# Recognizing a loop-rich surface: a nanobody against a putative LmbE-like protein

How does a binder grip a surface made largely of loops, where charged side chains and exposed backbone lie among prolines and aromatic rings? It must cover the nonpolar patches without stranding polar groups that water would otherwise satisfy. A putative LmbE-like protein from Actinomycetes poses this problem to a nanobody.

Target: MQQEQEQSAGPGRPFTDAGTPESVWQAWRPGWAEFELTSPPPRAVVVAPHPDDEVLGVGGLLLRLHGLGTELAVVAVTDGDASHPGSPTLSPERLARRRIAEQAAALAELGLGDVPVHRAGLGDGRVAGHEDVLADLVAPLLTPACWVLTTWREDRHPDHEATGRAVALAAGRVGARMIEYPVWTWHWARPRDPRVPWSRARSVALPDSVRQAKRRAVEHYRSQIAPLSDDPADAAVLGPEILARLLRPTETLFV

Starting nanobody: QVQLQESGGGLVQAGGSLRLSCAASGNTDGILLMGWYRQAPGKEREFVASIKGPFILVYADSVKGRFTISRDNAKNTVYLQMNSLKPEDTAVYYCAVIAHHPGVPGAWDKYWGQGTQVTVSS

The predicted pose of the binder on its target:
């Protein structure tokens, strides 16, 4: 069992540089139940802590729901302005504007350019201080018949966890179905990791056309997948090892 | 205001190892990035390694594979494990932290430790 810092039980080794290789995940090949799409909701709301999480975590699911007639909305919790602290290339304000534009382009690539995006305007890295505010913003967008898709409350990114907690409050107030998606889990966890609720895992198959649309959408997040410059502060956030775990032929949900 | 305290420097033979520590105290809630720089005599300060949030690690090419950065969030402490040390690693090593500016939204501050000497003898 790998031991990690406070976000993982036990002392000693924090997370690794590249995370758990995708080849290790592929060798495991769990037989999770398929996520049921036979009765899609009339409406689904995806809550994304940072611009890209909605595509990385559930971009394929969003495209499939759209094709089934589900009305979609996006809640953008932050504009991702702190992804490159100390960058000599982009100020936080310019980075936020860049990432807003990238998100719009990514959604358009998925055929979702007309989907409403509700921007909460919370600070990147500061979601935990504003969970009640976020819950108050999300709840009016939900009905009992809605699904709300959020990052897993134990994904180990503080903004992802805080977002999940806020959405749990909102969904609980309304009686909407909350569905969680992991993003960073694949980085820090390993196959059979007891900290991950594998019994809740469901697989969403992505037909090749959906998978390729997801790949094209991710390419619009240039600021995250490529360096801004040769300066170390400008290093890519989403390197190829990270992307390999998020561009699989499936997506994973916790129900 | 963040205060940084480095420790772990010293004298070591080539091929040896050292572990540097840097504990952050004060207003640590806004910390975005922790890292290490070094400055050899007569040279400019150069980047060594950084960790942003829990998952994004960056290394200078000269140290990749030999040095490992890690972070203990409960203690607000960053570590640099330095293995296979070479005489060219001799420098003062500085801890750096980037945090949200407390009074100017969207701005950040960079804080430096006082440095710890690492000397690698041949």
């Amino acid at each position: 069992m790998q031991q990690e810092q406070e976000q993982s039980a036990g002392p000693g080794r924090p997370f690794t540089d590249a995370g758990t290789p995708e080849s290790v995940w592929q060798a495991w090949r769990p037989g999770w139940a398929e996520f049921e799409l036979t009765s899609p909701p009339p409406r689904a709301v995806v809550v994304a802590p940072h611009p890209d999480d909605e595509v990385l975590g559930v971009g394929g699911l969003l495209l499939r729901l759209h094709g089934l007639g589900t009305e979609l909305a996006v809640v953008a919790v932050t504009d991702g302005d702190a992804s490159h602290p100390g960058s000599p290339t982009l100020s936080p304000e310019r980075l936020a504007r860049r990432r807003i534009a990238e998100q719009a382009a990514a959604l358009a690539e998925l055929g979702l350019g007309d989907v409403p995006v509700h921007r909460a305007g919370l600070g990147d890295g500061r979601v935990a201080g504003h969970e009640d505010v976020l819950a108050d913003l999300v709840a009016p967008l939900l009905t009992p018949a809605c699904w709300v898709l959020t990052t897993w409350r134990e994904d180990r990114h503080p903004d992802h966890e805080a977002t999940g907690r806020a959405v749990a409050l909102a969904a609980g107030r309304v009686g909407a179905r909350m569905i969680e998606y992991p993003v960073w889990t694949w980085h820090w966890a390993r196959p059979r990791d007891p900290r991950v609720p594998w019994s809740r895992a469901r697989s969403v198959a992505l037909p090749d056309s959906v998978r390729q649309a997801k790949r094209r959408a991710v390419e619009h997040y240039r600021s995250q997948i490529a360096p801004l410059s040769d300066d170390p502060a400008d290093a890519a956030v989403l390197g190829p090892e990270i992307l390999a775990r998020l561009l699989r032929p499936t997506e994973t949900l916790f129900v | 205001q963040v205060q940084l305290q480095e420790s772990g420097g010293g004298l070591v033979q080539a091929g040896g190892s050292l572990r540097l520590s840097c504990a952050a105290s004060g207003n640590t809630d806004g910390i975005l990035l922790m890292g290490w720089y070094r400055q050899a005599p007569g040279k400019e300060r150069e980047f060594v390694a950084s960790i942003k949030g829990p998952f994004i690690l960056v290394y200078a090419d000269s140290v990749k594979g030999r040095f490992t950065i890690s972070r203990d969030n409960a203690k607000n402490t960053v570590y640099l494990q330095m293995n296979s040390l070479k005489p060219e690693d001799t420098a003062v090593y500085y801890c750096a932290v980037i945090a949200h500016h407390p009074g100017v939204p969207g701005a950040w501050d960079k804080y430096w430790g006082q440095g710890t000497q690492v000397t690698v003898s041949s």

Numbering is sequential along each chain, with no antibody scheme applied. All structures and effects on binding are computational judgments from a prediction model, not measurements. Each trial alters the parent, the best design so far, and substitutions are always in the binder.

## 1. L32→F + L57→I

By the model's reckoning, L32→F + L57→I is a far weaker binder than the parent. L32 in CDR1 rests against target A82 and P85, and L57 in CDR2 against target D17. The variant cannot be placed reliably. A bulkier ring or a β-branched side chain may fit poorly, but the two effects cannot be separated.

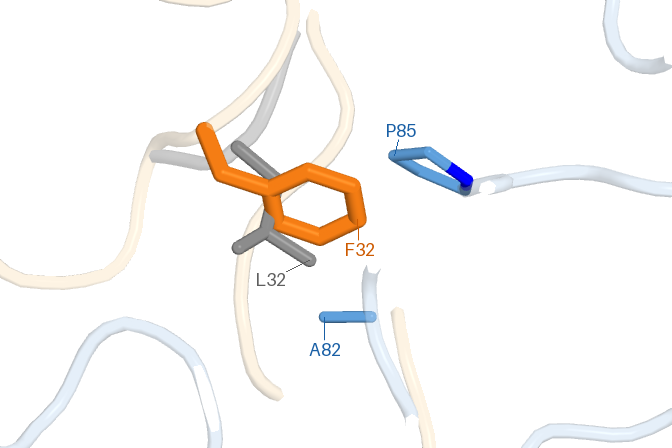
L32→F laid onto the parent's pose near target A82 and P85, with the old side chain gray, the new one orange and target residues blue. Throughout, dashed lines are the polar contacts of just the one model drawn; the description keeps to bonds found in a majority of the models.

## 2. A99→G

The A99→G variant should bind far more tightly than the parent, and it becomes the new parent. Neither residue at this CDR3 position makes a steady target contact, but the pose shifts. In CDR2, L57 and Y59 gain backbone-to-backbone hydrogen bonds with target D17 and F15, and the F55 backbone bonds to target H187, although I56 and Y59 lose some packing. Glycine's conformational freedom may let the binder seat itself better.

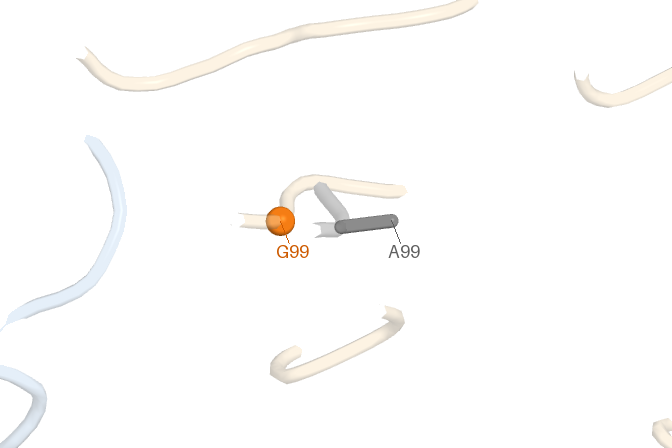
A99→G, with no target residue close enough to be drawn.

## 3. L57→W

With L57→W, predicted binding deteriorates. Tryptophan still touches target D17, but the backbone hydrogen bond disappears, as does the bond from F55 to target H187. I56 and V58 also lose contact with target W184 and A235. The large indole seems to unsettle the neighbouring stretch of CDR2, and L57 stays.

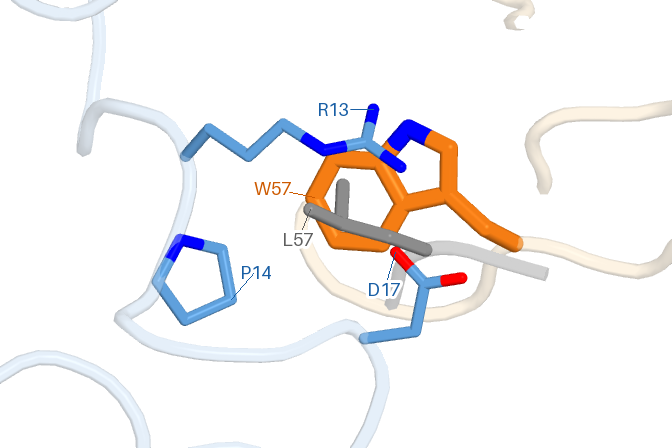
L57→W beside target R13, P14 and D17.

## 4. P54→F + Y59→W

When evaluated, P54→F + Y59→W hurts predicted binding. Both positions lie in CDR2. F54 meets target P158 as proline does, while W59 keeps the backbone bond to target F15 but leans on D17 instead. Binder F55 loses its bond to target H187 and its contact with W188. Either enlargement could displace it, and neither is kept.

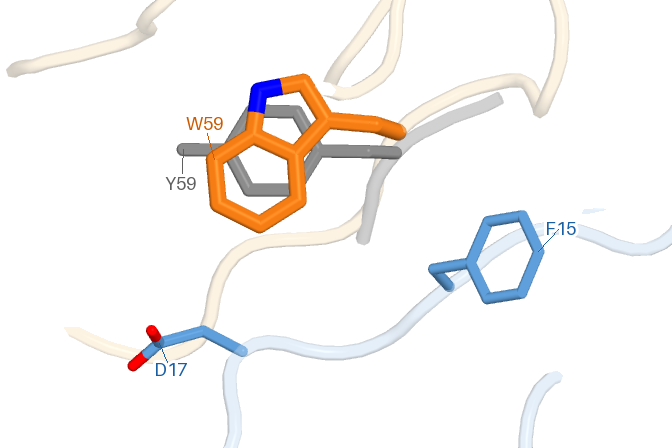
Y59→W beside target F15 and D17.

## 5. Y59→F + H100→Q + W108→Y

Consider Y59→F + H100→Q + W108→Y, which is expected to weaken binding greatly. In the parent, Y59 engages target F15, and CDR3's H100 hydrogen-bonds to target D81 and R126. W108, also in CDR3, covers target A82, H84, P85, G86 and P92 and bonds to the S87 backbone. No dependable pose emerges for the variant, perhaps because two CDR3 anchors change at once.

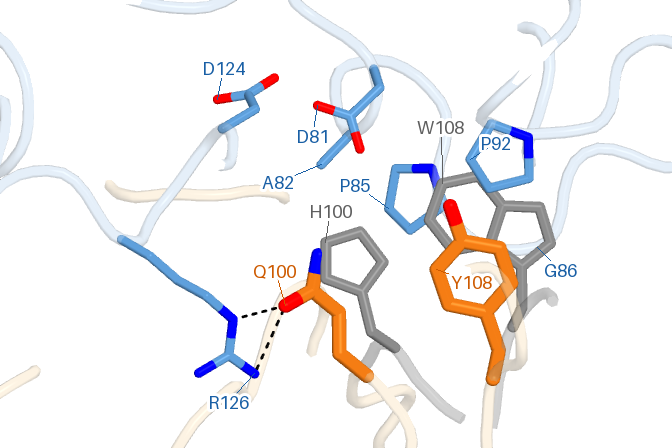
W108→Y and H100→Q near target D81, P85, P92, D124 and R126.

## 6. Y59→F

The model rates Y59→F about as good a binder as the parent. Phenylalanine preserves both the packing and the backbone bond with target F15, so the hydroxyl appears dispensable. This points to the CDR3 pair as the likelier trouble in trial 5. With nothing gained, Y59 remains.

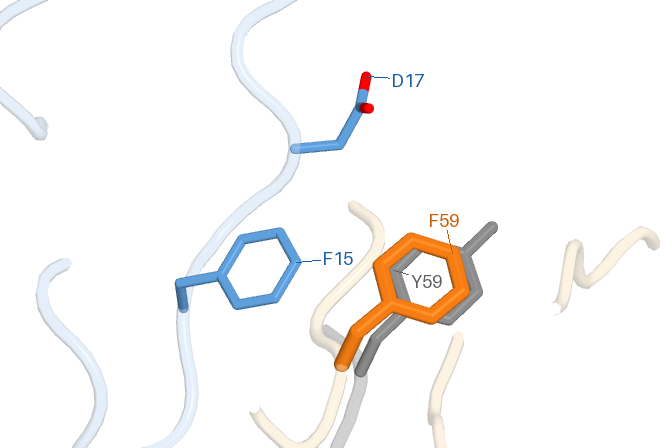
Y59→F beside target F15 and D17.

## 7. K52→L + Y59→W

The K52→L + Y59→W variant should bind far less tightly than the parent, and it has no credible pose. K52 in CDR2 lies along target S83 and P85 and hydrogen-bonds to the S83 backbone, which a leucine side chain cannot do. W59 still allowed a pose in trial 4, so suspicion falls on the lost amine, though this trial does not isolate it.

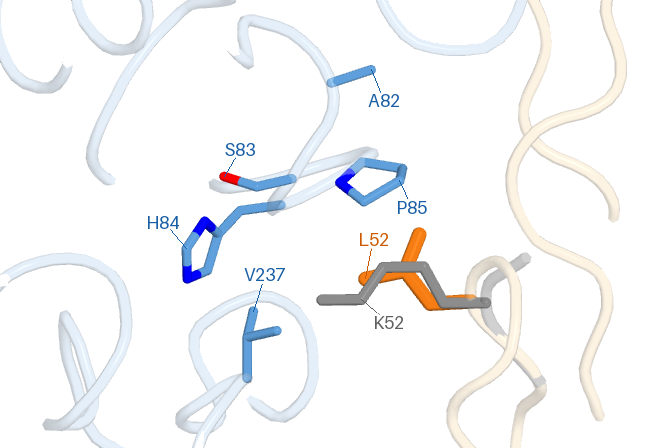
K52→L laid onto the parent's pose near target S83, H84 and P85.

## 8. F55→I + V58→Q + Y59→P

With F55→I + V58→Q + Y59→P, predicted binding falls sharply and the model settles on no pose. The parent's F55 nestles among target R156, H157, W184, H187 and W188, and V58 touches target A235. Isoleucine gives up the flat ring, glutamine puts polarity at a nonpolar contact, and proline lacks the backbone NH that could pair with target F15. Any of these may contribute.

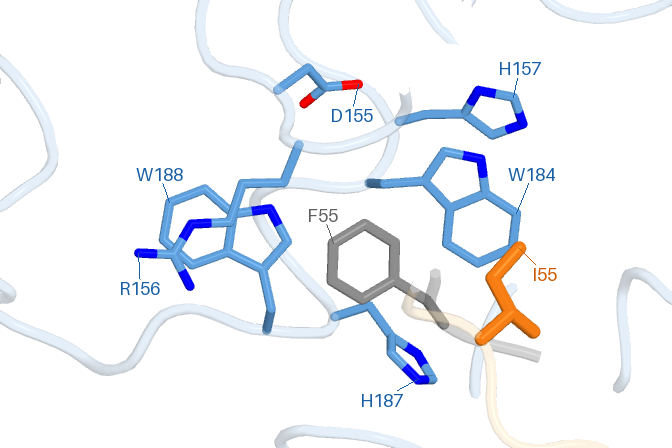
F55→I laid onto the parent's pose among target R156, H157, W184, H187 and W188.

## 9. Y59→I + G106→L + W108→V

On evaluation, Y59→I + G106→L + W108→V badly hurts predicted binding, leaving no trustworthy pose. G106 in CDR3 only grazes target S91, P92 and E93, and leucine may restrict the loop there. Valine cannot replace W108's side-chain hydrogen bonding, while I59 removes the ring beside target F15. Their shares of the loss are unknown.

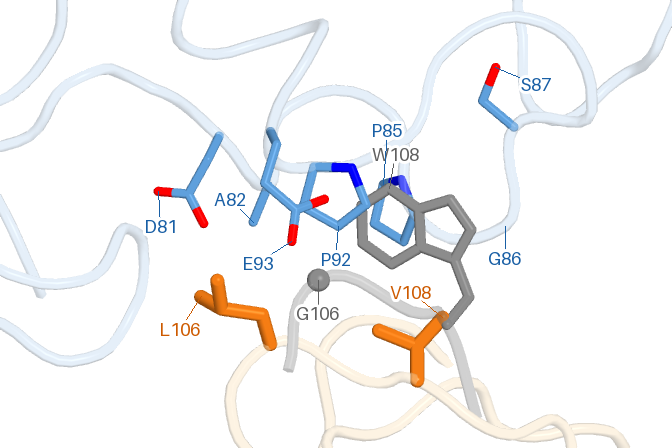
W108→V and G106→L laid onto the parent's pose near target P85, G86, S87, P92 and E93.

## 10. L57→R + Y59→V + W108→F

Next comes L57→R + Y59→V + W108→F, predicted to harm binding severely. Arginine might seem a natural partner for target D17, but the parent uses backbone pairing and leucine packing there. V59 loses the ring next to target F15, and F108 has no donor for the target's S87 backbone. Without a reliable pose, these explanations remain conjecture.

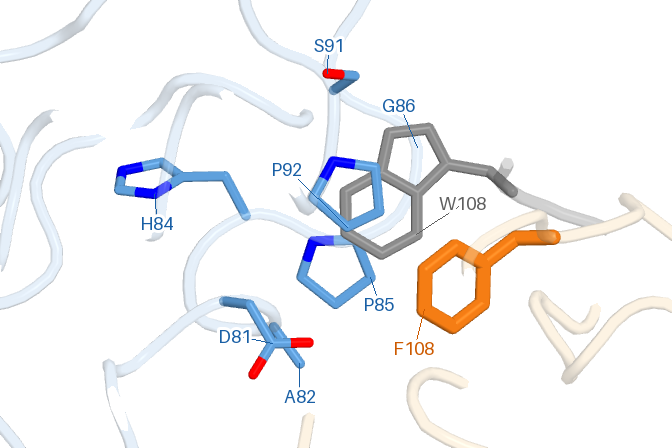
W108→F laid onto the parent's pose near target H84, P85, G86 and P92.

## 11. Y59→L + A107→P

By the model's estimate, Y59→L + A107→P is a much weaker binder, with no convincing placement. A107 in CDR3 merely brushes target P92, so proline may act by constraining the loop just before W108. Leucine also replaces the ring that meets target F15, and either change could be responsible.

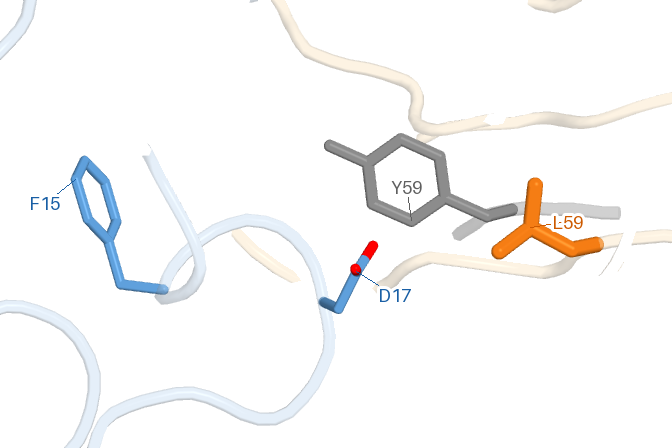
Y59→L beside target F15 and D17.

## 12. G53→W + W108→Q

The G53→W + W108→Q variant should bind more tightly, and it becomes the parent. G53 in CDR2 has no steady contact, whereas W53 reaches target P158, a proline being a good partner for an aromatic face. Q108 surrenders much of tryptophan's coverage but still touches target P92 and hydrogen-bonds to the G86 backbone in place of S87.

The pose shifts: V58 picks up target P232 and H100 bonds to the target's D124 backbone, while the F55 bond to H187 and the I98 contact with G86 lapse. The credit belongs to the pair.

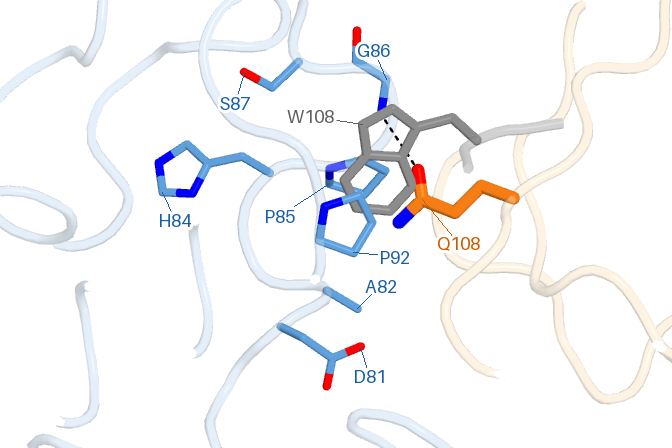
W108→Q near target H84, P85, G86, S87 and P92.

## 13. K52→R + W53→Y + K110→R

With K52→R + W53→Y + K110→R, predicted binding improves, and all three are carried forward. R52 retains lysine's contact with target P85 and its bond to the S83 backbone, then adds a bond to the A235 backbone. The broad guanidinium group thus bridges two target loops, a plausible source of the gain. Y53 keeps the contact with target P158. In CDR3, R110 just skims target G86, where lysine has no steady partner.

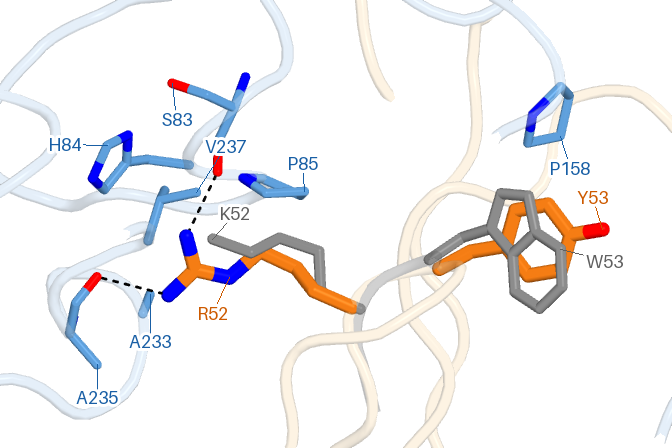
K52→R and W53→Y near target S83, P85, P158 and A235.

## 14. I56→W + Q108→V

Evaluation of I56→W + Q108→V predicts a large loss of binding, with no reliable pose. I56 in CDR2 sits against target W184 and V237, where an indole may be too large. Valine removes the amide that bonds to the target's G86 backbone. Either could account for the loss.

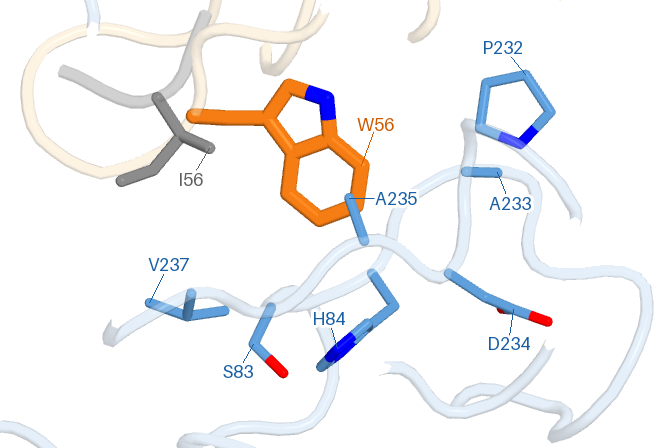
I56→W laid onto the parent's pose near target P232, A235 and V237.

## 15. Y53→W

Consider Y53→W, which leaves predicted binding about unchanged. Tryptophan makes no steady contact with target P158 this time, and I56 loses target W184, while R52 gains target H84. The tie suggests that the gain in trial 13 comes from one or both arginines. Y53 stays.

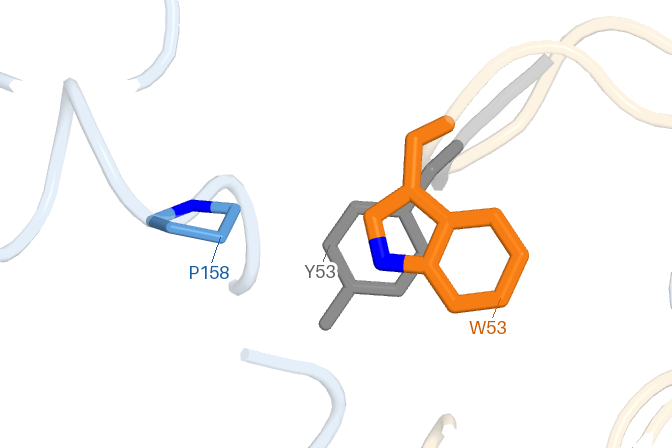
Y53→W beside target P158.

## What this target wants from a binder

The best design comes from trial 13 and carries K52→R + G53→Y + A99→G + W108→Q + K110→R. It has a confidently modelled interface and is predicted to bind far better than the start.

Final nanobody: QVQLQESGGGLVQAGGSLRLSCAASGNTDGILLMGWYRQAPGKEREFVASIRYPFILVYADSVKGRFTISRDNAKNTVYLQMNSLKPEDTAVYYCAVIGHHPGVPGAQDRYWGQGTQVTVSS

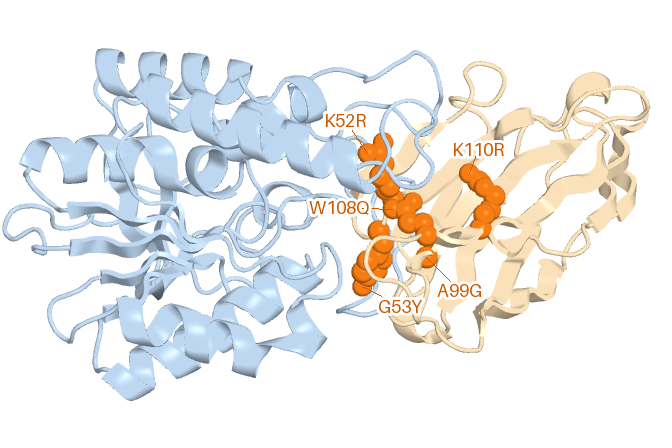
The final complex, with the target pale blue, the binder pale orange and the side chains that differ from the start as orange spheres.

The predictions favor a largely nonpolar CDR2 surface. F55 sits among target R156, W184, H187 and W188, with the aliphatic I56, L57 and V58 meeting target V237, D17 and P232, respectively. Tyrosine or tryptophan serves at position 53, near target P158. Binder L32, L33 and I98 gather around target P85.

They also favor side chains that hydrogen-bond to the target's backbone: R52 to S83 and A235, H100 to D124, and Q108 to G86. Glycine at binder position 99 gives the clearest benefit from a single substitution, apparently without touching the target.

The predictions disfavor tryptophan at position 57. Variants with a non-aromatic residue at 55 or 59, a purely nonpolar one at 52 or 108, or tryptophan at 56 also fare poorly, but each carries other substitutions, so these warnings are less certain.